# Designing a minibinder against an archaeal DUF366 family protein

The target is a DUF366 family protein from Archaea.

Target sequence: MPYKNNKDLTIMNSIILPDAIKYDGSQIAPLWAYSMGIKGDSIVIFHGPMDVTFENMKDFEDEKAGKTIKGDDLIHFIVERFDSPASMRLAYYMQRLLIVNIRDVLGKHGIKTTRNGDDLFVDNGKLTVSIASAGVTSEKIHCGINITTQGTPHDVRTAALTDIGIKDWKAVAKDIADNFVSEIEDIEGDIVKTKSL

Starting binder: MRRFRRRRRYSEEELEREVIEVFEEFNELNQKIVKYGIDPMTISKLKKVADKLEKLEGEVEDEEDYNLLKKLKEYLEQLLEKR

Co-folded model of the target and the binder:
């Protein structure tokens, strides 16, 4: 297991993986981060192509439509939070929170985006893709941000970081993860300070 | 042969593999339950998973592993009590 957490357990562990990895949908399966030694709540970041196979599609409407979810290079965020029980509603709220944090960080980098639900757009090009799911013991989110528009589906107008002047995707990814984790920590702090009813 | 009782039951890596396997086994059964409902064979397999969980819970020393197994065990107990 190459990426074990340190002994200081934080609210959510954040790690950027060094190697390119193809996202194929299997990464939101149970305990993917755990199998890499990343334990507890986590946001795991890597870059690489995206090609979600039919067997790994989580959205029933995408599966029925025969849609392809692909691209040659994206930043990938895999979020996993453990709850007993896990909540699909919380998964969707956390997905939207991640999307809002991406928008905010891109804004700090001078990039204007528009948000429609869980999608971000630059000049009507779709910049992001994401899915929320819940297993038995965890909420799981994948969010991809296009680094390039090469290899994206022809039936979707797309945007990408290279087209809008961002060359250092890793710095942007770190900022997003830090901002998201900081907000989670702030929420947990508020919960602790709030009188139980 | 070395001392029989000194042989480690599990290395940390072996325990982590066992945790992944029990979750995969449970997840497969749970997917069948969601799609097809629960039946006596599935209940029997779930009980075997519960036994494996309890054994692993007693073997792990990592607090995060323990908490993870406890969460699955609690869910499994509730599922089996309803049946």
């Amino acid at each position: 297991m190459p990426y074990k957490n340190n002994k200081d357990l934080t609210i959510m562990n954040s790690i950027i993986l060094p190697d390119a990895i193809k996202y194929d949908g299997s990464q939101i399966a149970p305990l993917w981060a755990y199998s890499m030694g990343i334990k507890g709540d986590s946001i795991v970041i890597f870059h690489g192509p995206m090609d979600v196979t039919f067997e790994n599609m989580k959205d029933f409407e995408d599966e029925k439509a025969g849609k392809t979810i692909k691209g040659d290079d994206l930043i990938h965020f895999i979020v996993e939070r453990f709850d007993s029980p896990a909540s699909m509603r919380l998964a969707y709220y956390m997905q939207r929170l991640l999307i809002v944090n991406i928008r905010d960080v891109l804004g700090k980098h001078g990039i204007k985006t528009t948000r429609n639900g869980d999608d971000l757009f630059v000049d009507n090009g779709k910049l992001t893709v994401s899915i929320a799911s819940a297993g038995v013991t965890s909420e799981k989110i994948h969010c991809g941000i296009n680094i390039t528009t090469q290899g994206t589906p022809h039936d979707v107008r797309t945007a990408a970081l290279t087209d809008i002047g961002i060359k250092d995707w890793k710095a942007v990814a770190k900022d997003i993860a830090d901002n998201f984790v900081s907000e989670i920590e702030d929420i947990e702090g508020d919960i602790v300070k709030t009188k139980s009813l | 042969m070395r001392r029989f009782r000194r042989r480690r039951r599990y290395s940390e890596e072996e325990l982590e593999r066992e945790v992944i396997e029990v979750f995969e086994e449970f997840n497969e059964l749970n997917q069948k339950i969601v799609k097809y409902g629960i039946d006596p064979m599935t209940i029997s397999k779930l009980k075997k998973v519960a036994d494996k969980l309890e054994k692993l819970e007693g073997e792990v020393e990592d607090e995060e592993d323990y908490n993870l197994l406890k969460k699955l065990k609690e869910y499994l107990e509730q599922l089996l009590e309803k049946r």

All structures and binding effects here are model predictions, and experiments might show something different.

## Around the target's Tyr34 and Lys39

The first variant is Glu64Phe, in the binder's fourth helix, where the glutamate rests against the target's Lys39. Judged against the starting design, its predicted hold on the target is far firmer. The new ring keeps Lys39 and also reaches the target's Tyr34, Gly40 and Phe82, although the binder's Glu12 loses a salt bridge to target Lys4. An aromatic side chain probably covers this largely nonpolar patch better than a carboxylate can. This becomes the running best.

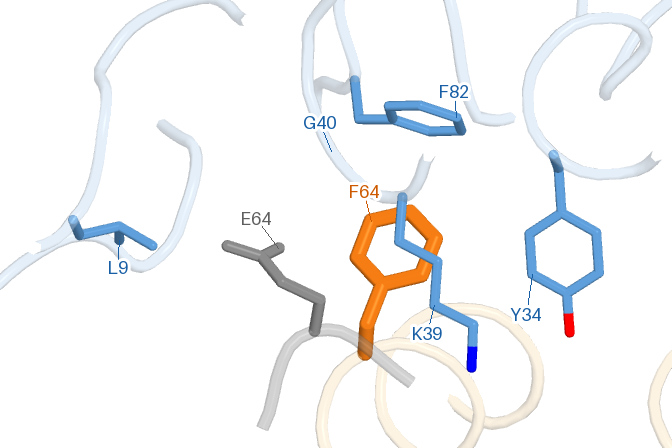
Glu64Phe beside target Tyr34, Lys39, Gly40 and Phe82, with the old side chain gray, the new one orange and target residues blue. Throughout, dashed lines are the polar contacts of just the one model drawn; some don't hold up in repeat predictions, and the text doesn't count them.

## The target's Pro30 and Val136

In Asn27Gln + Leu72Ala + Tyr75Phe, the original asparagine, in the binder's second helix, only grazes target Pro30. The leucine and tyrosine, in the fourth, both touch target Val136. The predicted binding verdict is favorable. Gln27 meets the target's Pro30 and Gly135 and hydrogen-bonds to the backbone of Val136. Phe75 keeps Val136 and adds target Pro85, while Ala72 makes almost no contact. Glutamine's extra reach may help, but the three changes cannot be credited separately. All are carried forward.

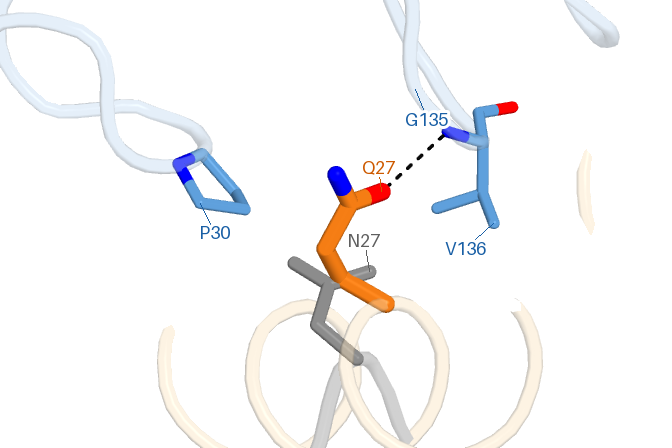
Asn27Gln with target Pro30, Gly135 and Val136.

## Across the second and fourth helices

Glu16Asn + Asn30Arg + Phe64Ala alters three binder contacts. Glu16 touches target Tyr34 and forms a salt bridge with Lys39, Asn30 lies against target Val136, and Phe64 covers the patch around target Phe82. The computed result is a large loss of binding relative to the running best. No reliable bound arrangement emerges, so there are no new contacts to read. Removing the ring at 64 is a plausible cause, though the other changes may contribute. The variant is dropped.

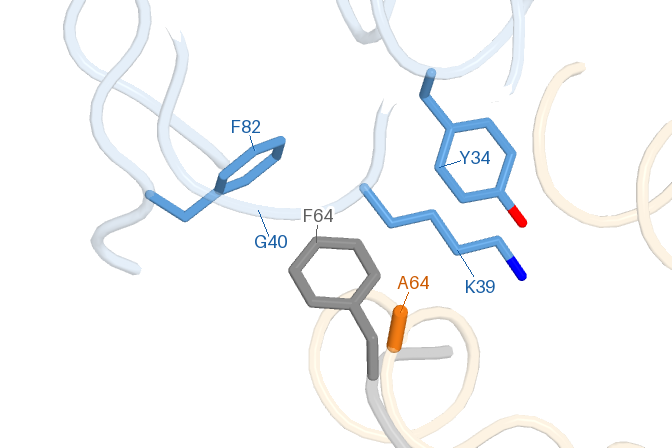
Phe64Ala, laid onto the earlier design's pose, with target Tyr34, Lys39, Gly40 and Phe82.

Next is Ile20Val + Phe23Leu + Phe26Ser + Asp65Ala. The binder's Ile20 touches target Leu31, Tyr34 and Ser35, its Phe23 touches Leu31 and Thr137, and its Phe26 touches Val136. Its Asp65 hydrogen-bonds to target Tyr34 and pairs with Lys39. Predicted affinity declines steeply from the running best. Val20 retains only Tyr34, Leu23 only Leu31, and Ser26 and Ala65 scarcely reach the target. Shrinking four side chains together probably leaves too little interface, and the changes are discarded.

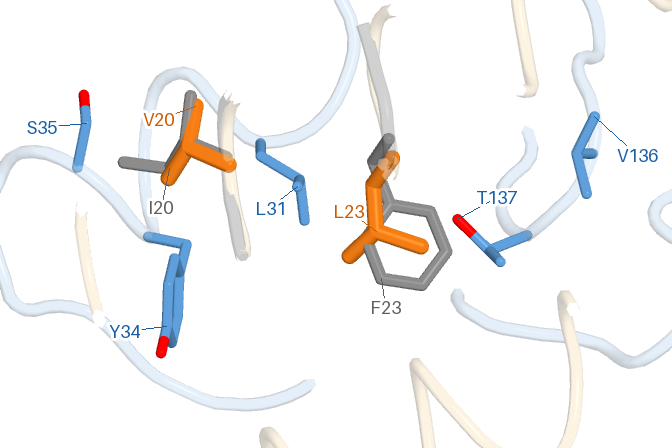
Phe23Leu and Ile20Val with target Leu31, Tyr34, Ser35, Val136 and Thr137.

## The third helix and binder position 23

Ala50Gly changes a residue in the binder's third helix that has no consistent target contact. It is expected to leave the strength of the complex about the same. Glycine makes no steady contact either, and its usual cost to helix stability does not show in the outcome. Ala50 stays.

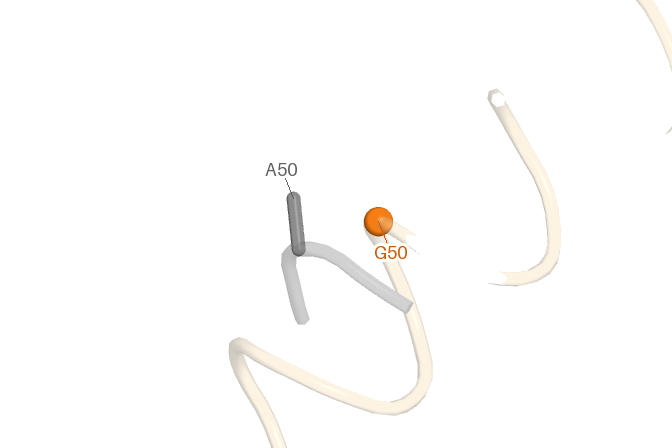
Ala50Gly, with no target residue close enough to be drawn.

Phe23Leu + Gly58Asp + Glu59Gln combines two third-helix positions lacking steady target contacts with the phenylalanine that meets target Leu31 and Thr137. Engagement with the target is predicted to remain steady. This time Leu23 keeps both partners, while the binder's Leu68 loses touch with target Leu31. Asp58 and Gln59 stay clear of the interface. Position 23 therefore seems to need nonpolar bulk without requiring a ring. The running best is unchanged.

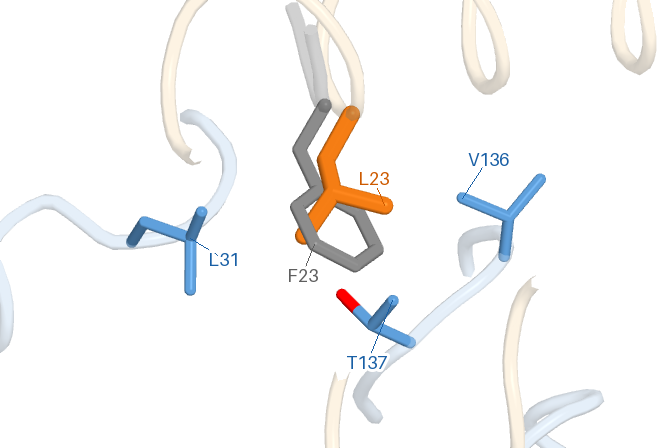
Phe23Leu with target Leu31, Val136 and Thr137.

## The second helix's nonpolar face

Ile20Phe replaces the binder isoleucine that sits against target Leu31, Tyr34 and Ser35. Compared with the running best, the modelled hold is looser. Phenylalanine keeps Leu31 and Ser35 but loses Tyr34. Since the smaller valine also shed contacts, isoleucine's shape probably suits this site, and extra bulk is no substitute for fit. Ile20 is retained.

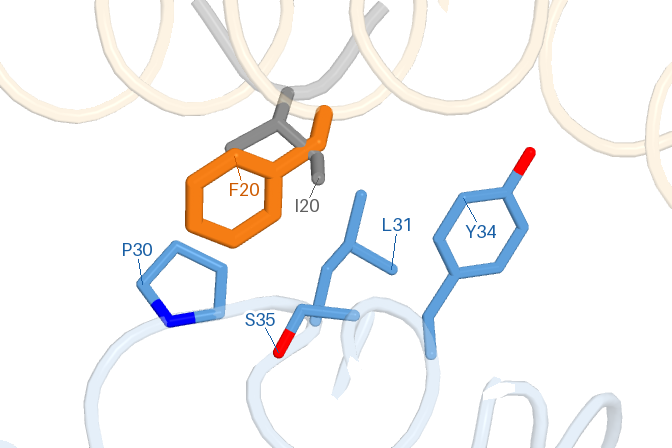
Ile20Phe with target Pro30, Leu31, Tyr34 and Ser35.

Phe26Lys changes the binder ring that rests on target Val136. The predicted verdict on binding is strongly unfavorable. Lysine hardly reaches the valine, and two hydrogen bonds vanish: binder Gln27 to the backbone of target Val136, and a backbone-mediated bond between binder Lys71 and target Ser84. A flexible, charged side chain is probably a poor cover for valine, and the ring may also steady neighboring contacts. Phe26 stays.

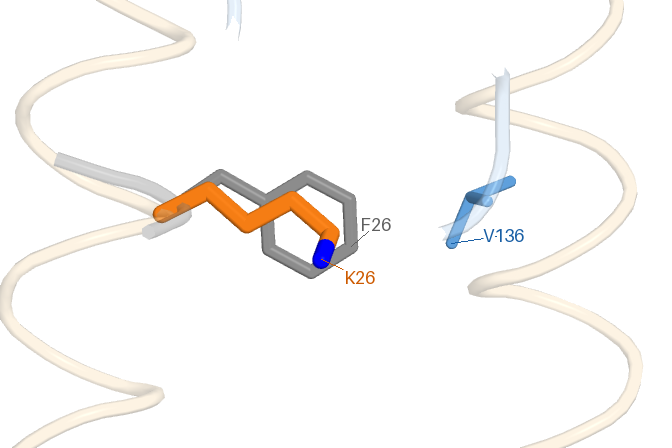
Phe26Lys with target Val136, the old binder laid onto the new pose.

## The binder's loop and neighboring helices

Glu16Asn + Phe23Leu + Asn30His + Asp62Tyr removes two salt bridges to target Lys39, those from binder Glu16 and from Asp62 in the loop before the fourth helix. The old Phe23 touches target Leu31 and Thr137, and the old Asn30 touches Val136. The computed result is a gain in binding over the running best.

Asn16 hydrogen-bonds to target Tyr34 and Lys39, and Tyr62 lies against target Lys4 and Lys39. Leu23 and His30 keep their predecessors' partners. Lysine has a long hydrocarbon stem that a ring can lean on, and binder Asp65 still pairs with the charged tip of Lys39, which may explain why the other bridges can be spared. No single change is isolated, and all four enter the running best.

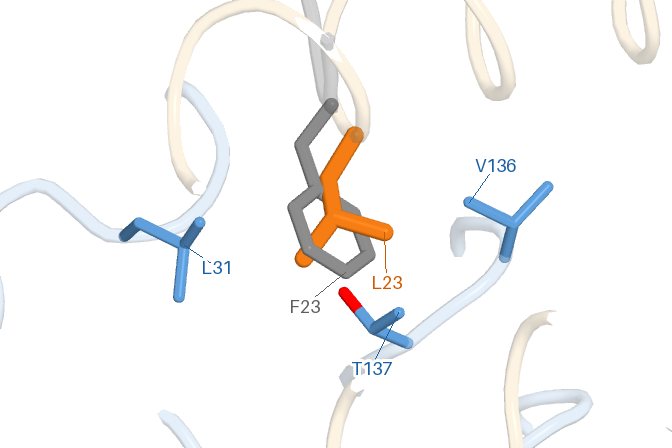
Phe23Leu shown with target Leu31, Val136 and Thr137.

Leu23Val + Tyr62Trp + Tyr66Trp changes the binder's contact with target Leu31 and Thr137, along with two tyrosines: Tyr62 against target Lys4 and Lys39, and Tyr66 against target Tyr3. Predicted affinity falls far below that of the running best. The complex cannot be modelled with confidence, leaving the cause open. Valine may be too short, or the tryptophans too bulky. None of the changes is kept.

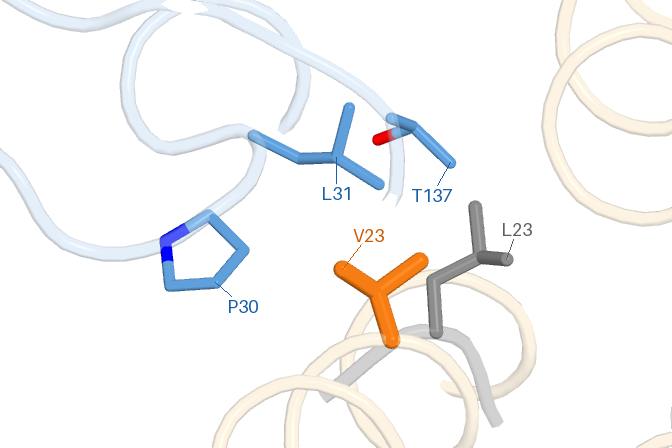
Leu23Val with target Pro30, Leu31 and Thr137.

## Back to the third helix

Ser44Ala alters a binder residue with no lasting target contact. The complex is expected to be about as strong as before. Alanine also stays out of the interface, which probably explains the indifference. The running best keeps Ser44.

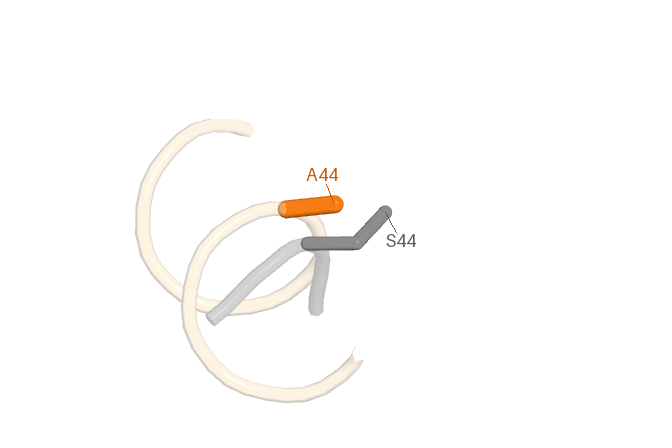
Ser44Ala, with no target residue near enough to appear.

## From the target's Pro30 to Thr137

In Glu24Lys + Phe26His + Gln27Arg + Leu68Met, the original Glu24 only brushes target Pro30, and Phe26 covers target Val136. Gln27 touches both and bonds to the valine's backbone, while Leu68 meets target Phe82 and Thr137. Engagement with the target is predicted to fade sharply.

Lys24 finds no steady partner. His26 still touches Val136, but Arg27 keeps only Pro30 and lacks the hydrogen bond. Met68 trades Thr137 for target Leu31 and Tyr34. The binder's Leu23 also loses Thr137, and its Phe75 loses target Pro85. A weaker grip on the target's Val136 and Thr137 is a reasonable inference, though no one change can be blamed. The variant is set aside.

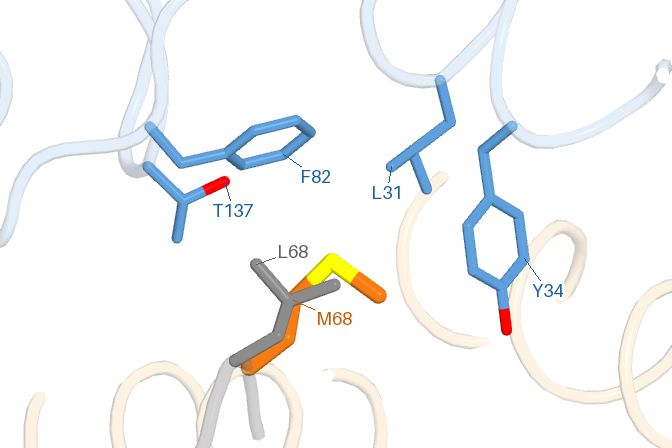
Leu68Met with target Leu31, Tyr34, Phe82 and Thr137.

## The target's N-terminus and the Lys39 region

Val19Ile + Glu24Tyr + Glu61Ile + Tyr66Phe involves binder Val19 against target Tyr34, Glu24 at the fringe of target Pro30, and Tyr66 against target Tyr3. The loop's Glu61 holds target Lys4 through a salt bridge and a backbone-to-backbone hydrogen bond. Against the running best, the predicted hold is neither firmer nor looser. Ile19 and Phe66 keep the same partners, and Tyr24 gains a hydrogen bond to the backbone of target Pro30. Ile61 gives up the salt bridge but preserves the backbone bond, which needs no particular side chain. Gains and losses may cancel, or each may matter little. Nothing is carried forward.

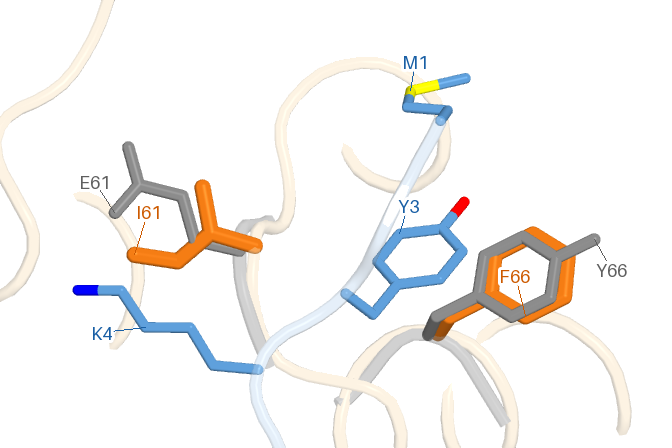
Glu61Ile and Tyr66Phe with target Met1, Tyr3 and Lys4.

Phe64Leu replaces the binder ring spanning target Tyr34, Lys39, Gly40 and Phe82. The computed binding verdict is heavily unfavorable. Leucine touches only the target's Asn6 and Lys39, and binder Asn16 loses its hydrogen bond to target Tyr34. Being nonpolar is apparently insufficient here: like glutamate, leucine fails to span the patch that a broad, flat ring covers. Phe64 remains.

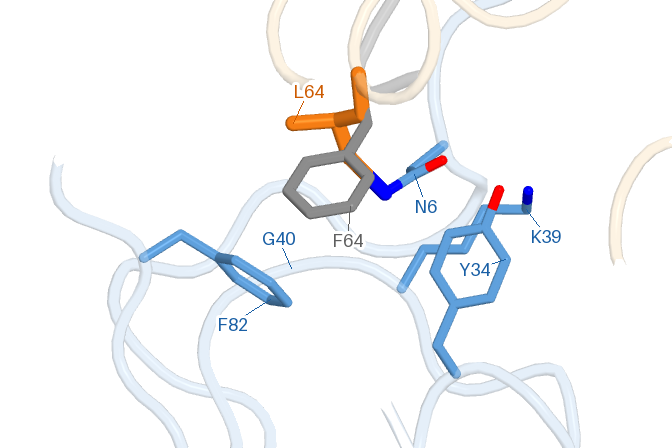
Phe64Leu with target Asn6, Tyr34, Lys39, Gly40 and Phe82.

Val19Leu + Leu23Phe + Glu63Arg + Asp65Glu changes binder Val19 at target Tyr34, Leu23 at target Leu31 and Thr137, and Glu63, which skims target Tyr3, Lys4 and Asn6. It also lengthens Asp65, the partner of target Tyr34 and Lys39. The modelled result is a loss of binding relative to the running best. Leu19, Phe23 and Glu65 preserve their positions' contacts, and Arg63 just grazes target Asn5. However, binder Asn16 loses its hydrogen bond to target Lys39, and binder Tyr62 loses contact with that lysine. The longer acid may disturb this cluster, but the contacts do not settle the cause. The variant is not kept.

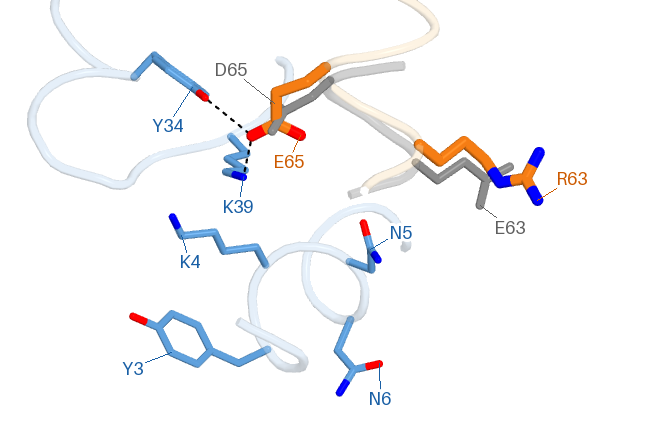
Asp65Glu and Glu63Arg with target Tyr3, Lys4, Asn5, Asn6, Tyr34 and Lys39.

Phe26Tyr + Glu57Ala + Tyr62Pro + Tyr66Phe changes binder Phe26 at target Val136, Tyr62 at target Lys4 and Lys39, and two neighbors of target Tyr3: Glu57, which scarcely reaches it, and Tyr66, which rests against it. Predicted affinity drops far below the running best's. No trustworthy placement of the binder is found. Proline may distort the loop as well as removing its aromatic ring, or a hydroxyl at 26 may be unwelcome beside valine. These changes are also discarded.

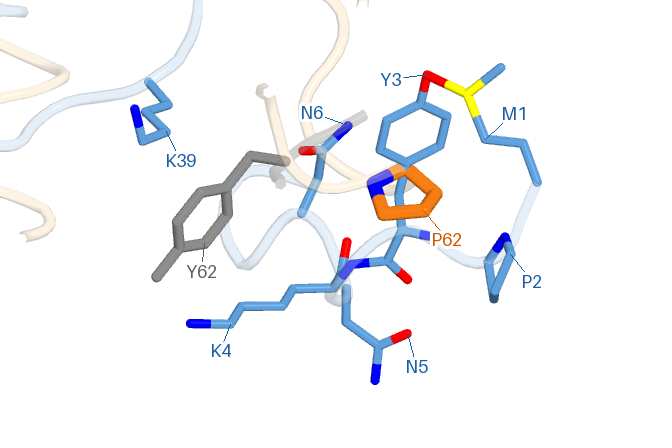
Tyr62Pro, laid onto the earlier design's pose, with target Met1 through Asn6 and Lys39.

## What this target wants from a binder

The best design overall carries Glu16Asn + Phe23Leu + Asn27Gln + Asn30His + Asp62Tyr + Glu64Phe + Leu72Ala + Tyr75Phe. It is predicted to bind far better than the starting design, with a confidently modelled interface.

Final binder: MRRFRRRRRYSEEELNREVIEVLEEFQELHQKIVKYGIDPMTISKLKKVADKLEKLEGEVEYEFDYNLLKKAKEFLEQLLEKR

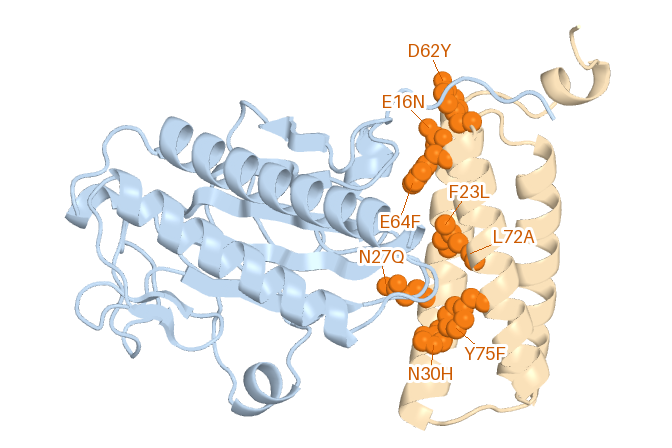
The whole final complex, with the target pale blue, the binder pale orange and side chains that differ from the start shown as orange spheres.

The predictions most clearly favor three binder side chains, each tested by a single change: phenylalanine at 64 across the target's Tyr34, Lys39, Gly40 and Phe82; phenylalanine at 26 on target Val136; and isoleucine at 20 against target Leu31, Tyr34 and Ser35.

Evidence from combined changes favors leucine or phenylalanine at binder position 23, glutamine at 27 to reach the backbone of target Val136, and nonpolar support from binder Leu68 and Phe75. Around target Lys39, it favors a mixture from the binder: hydrogen bonds from Asn16, a ring from Tyr62 and a short acid at 65. The third-helix positions tested away from the interface seem to offer little.

The predictions argue against leucine or glutamate at binder position 64, lysine at 26, phenylalanine at 20, and shrinking several interface residues at once. Proline or tryptophan at 62 and arginine at 27 also merit caution, although each appears only alongside other changes.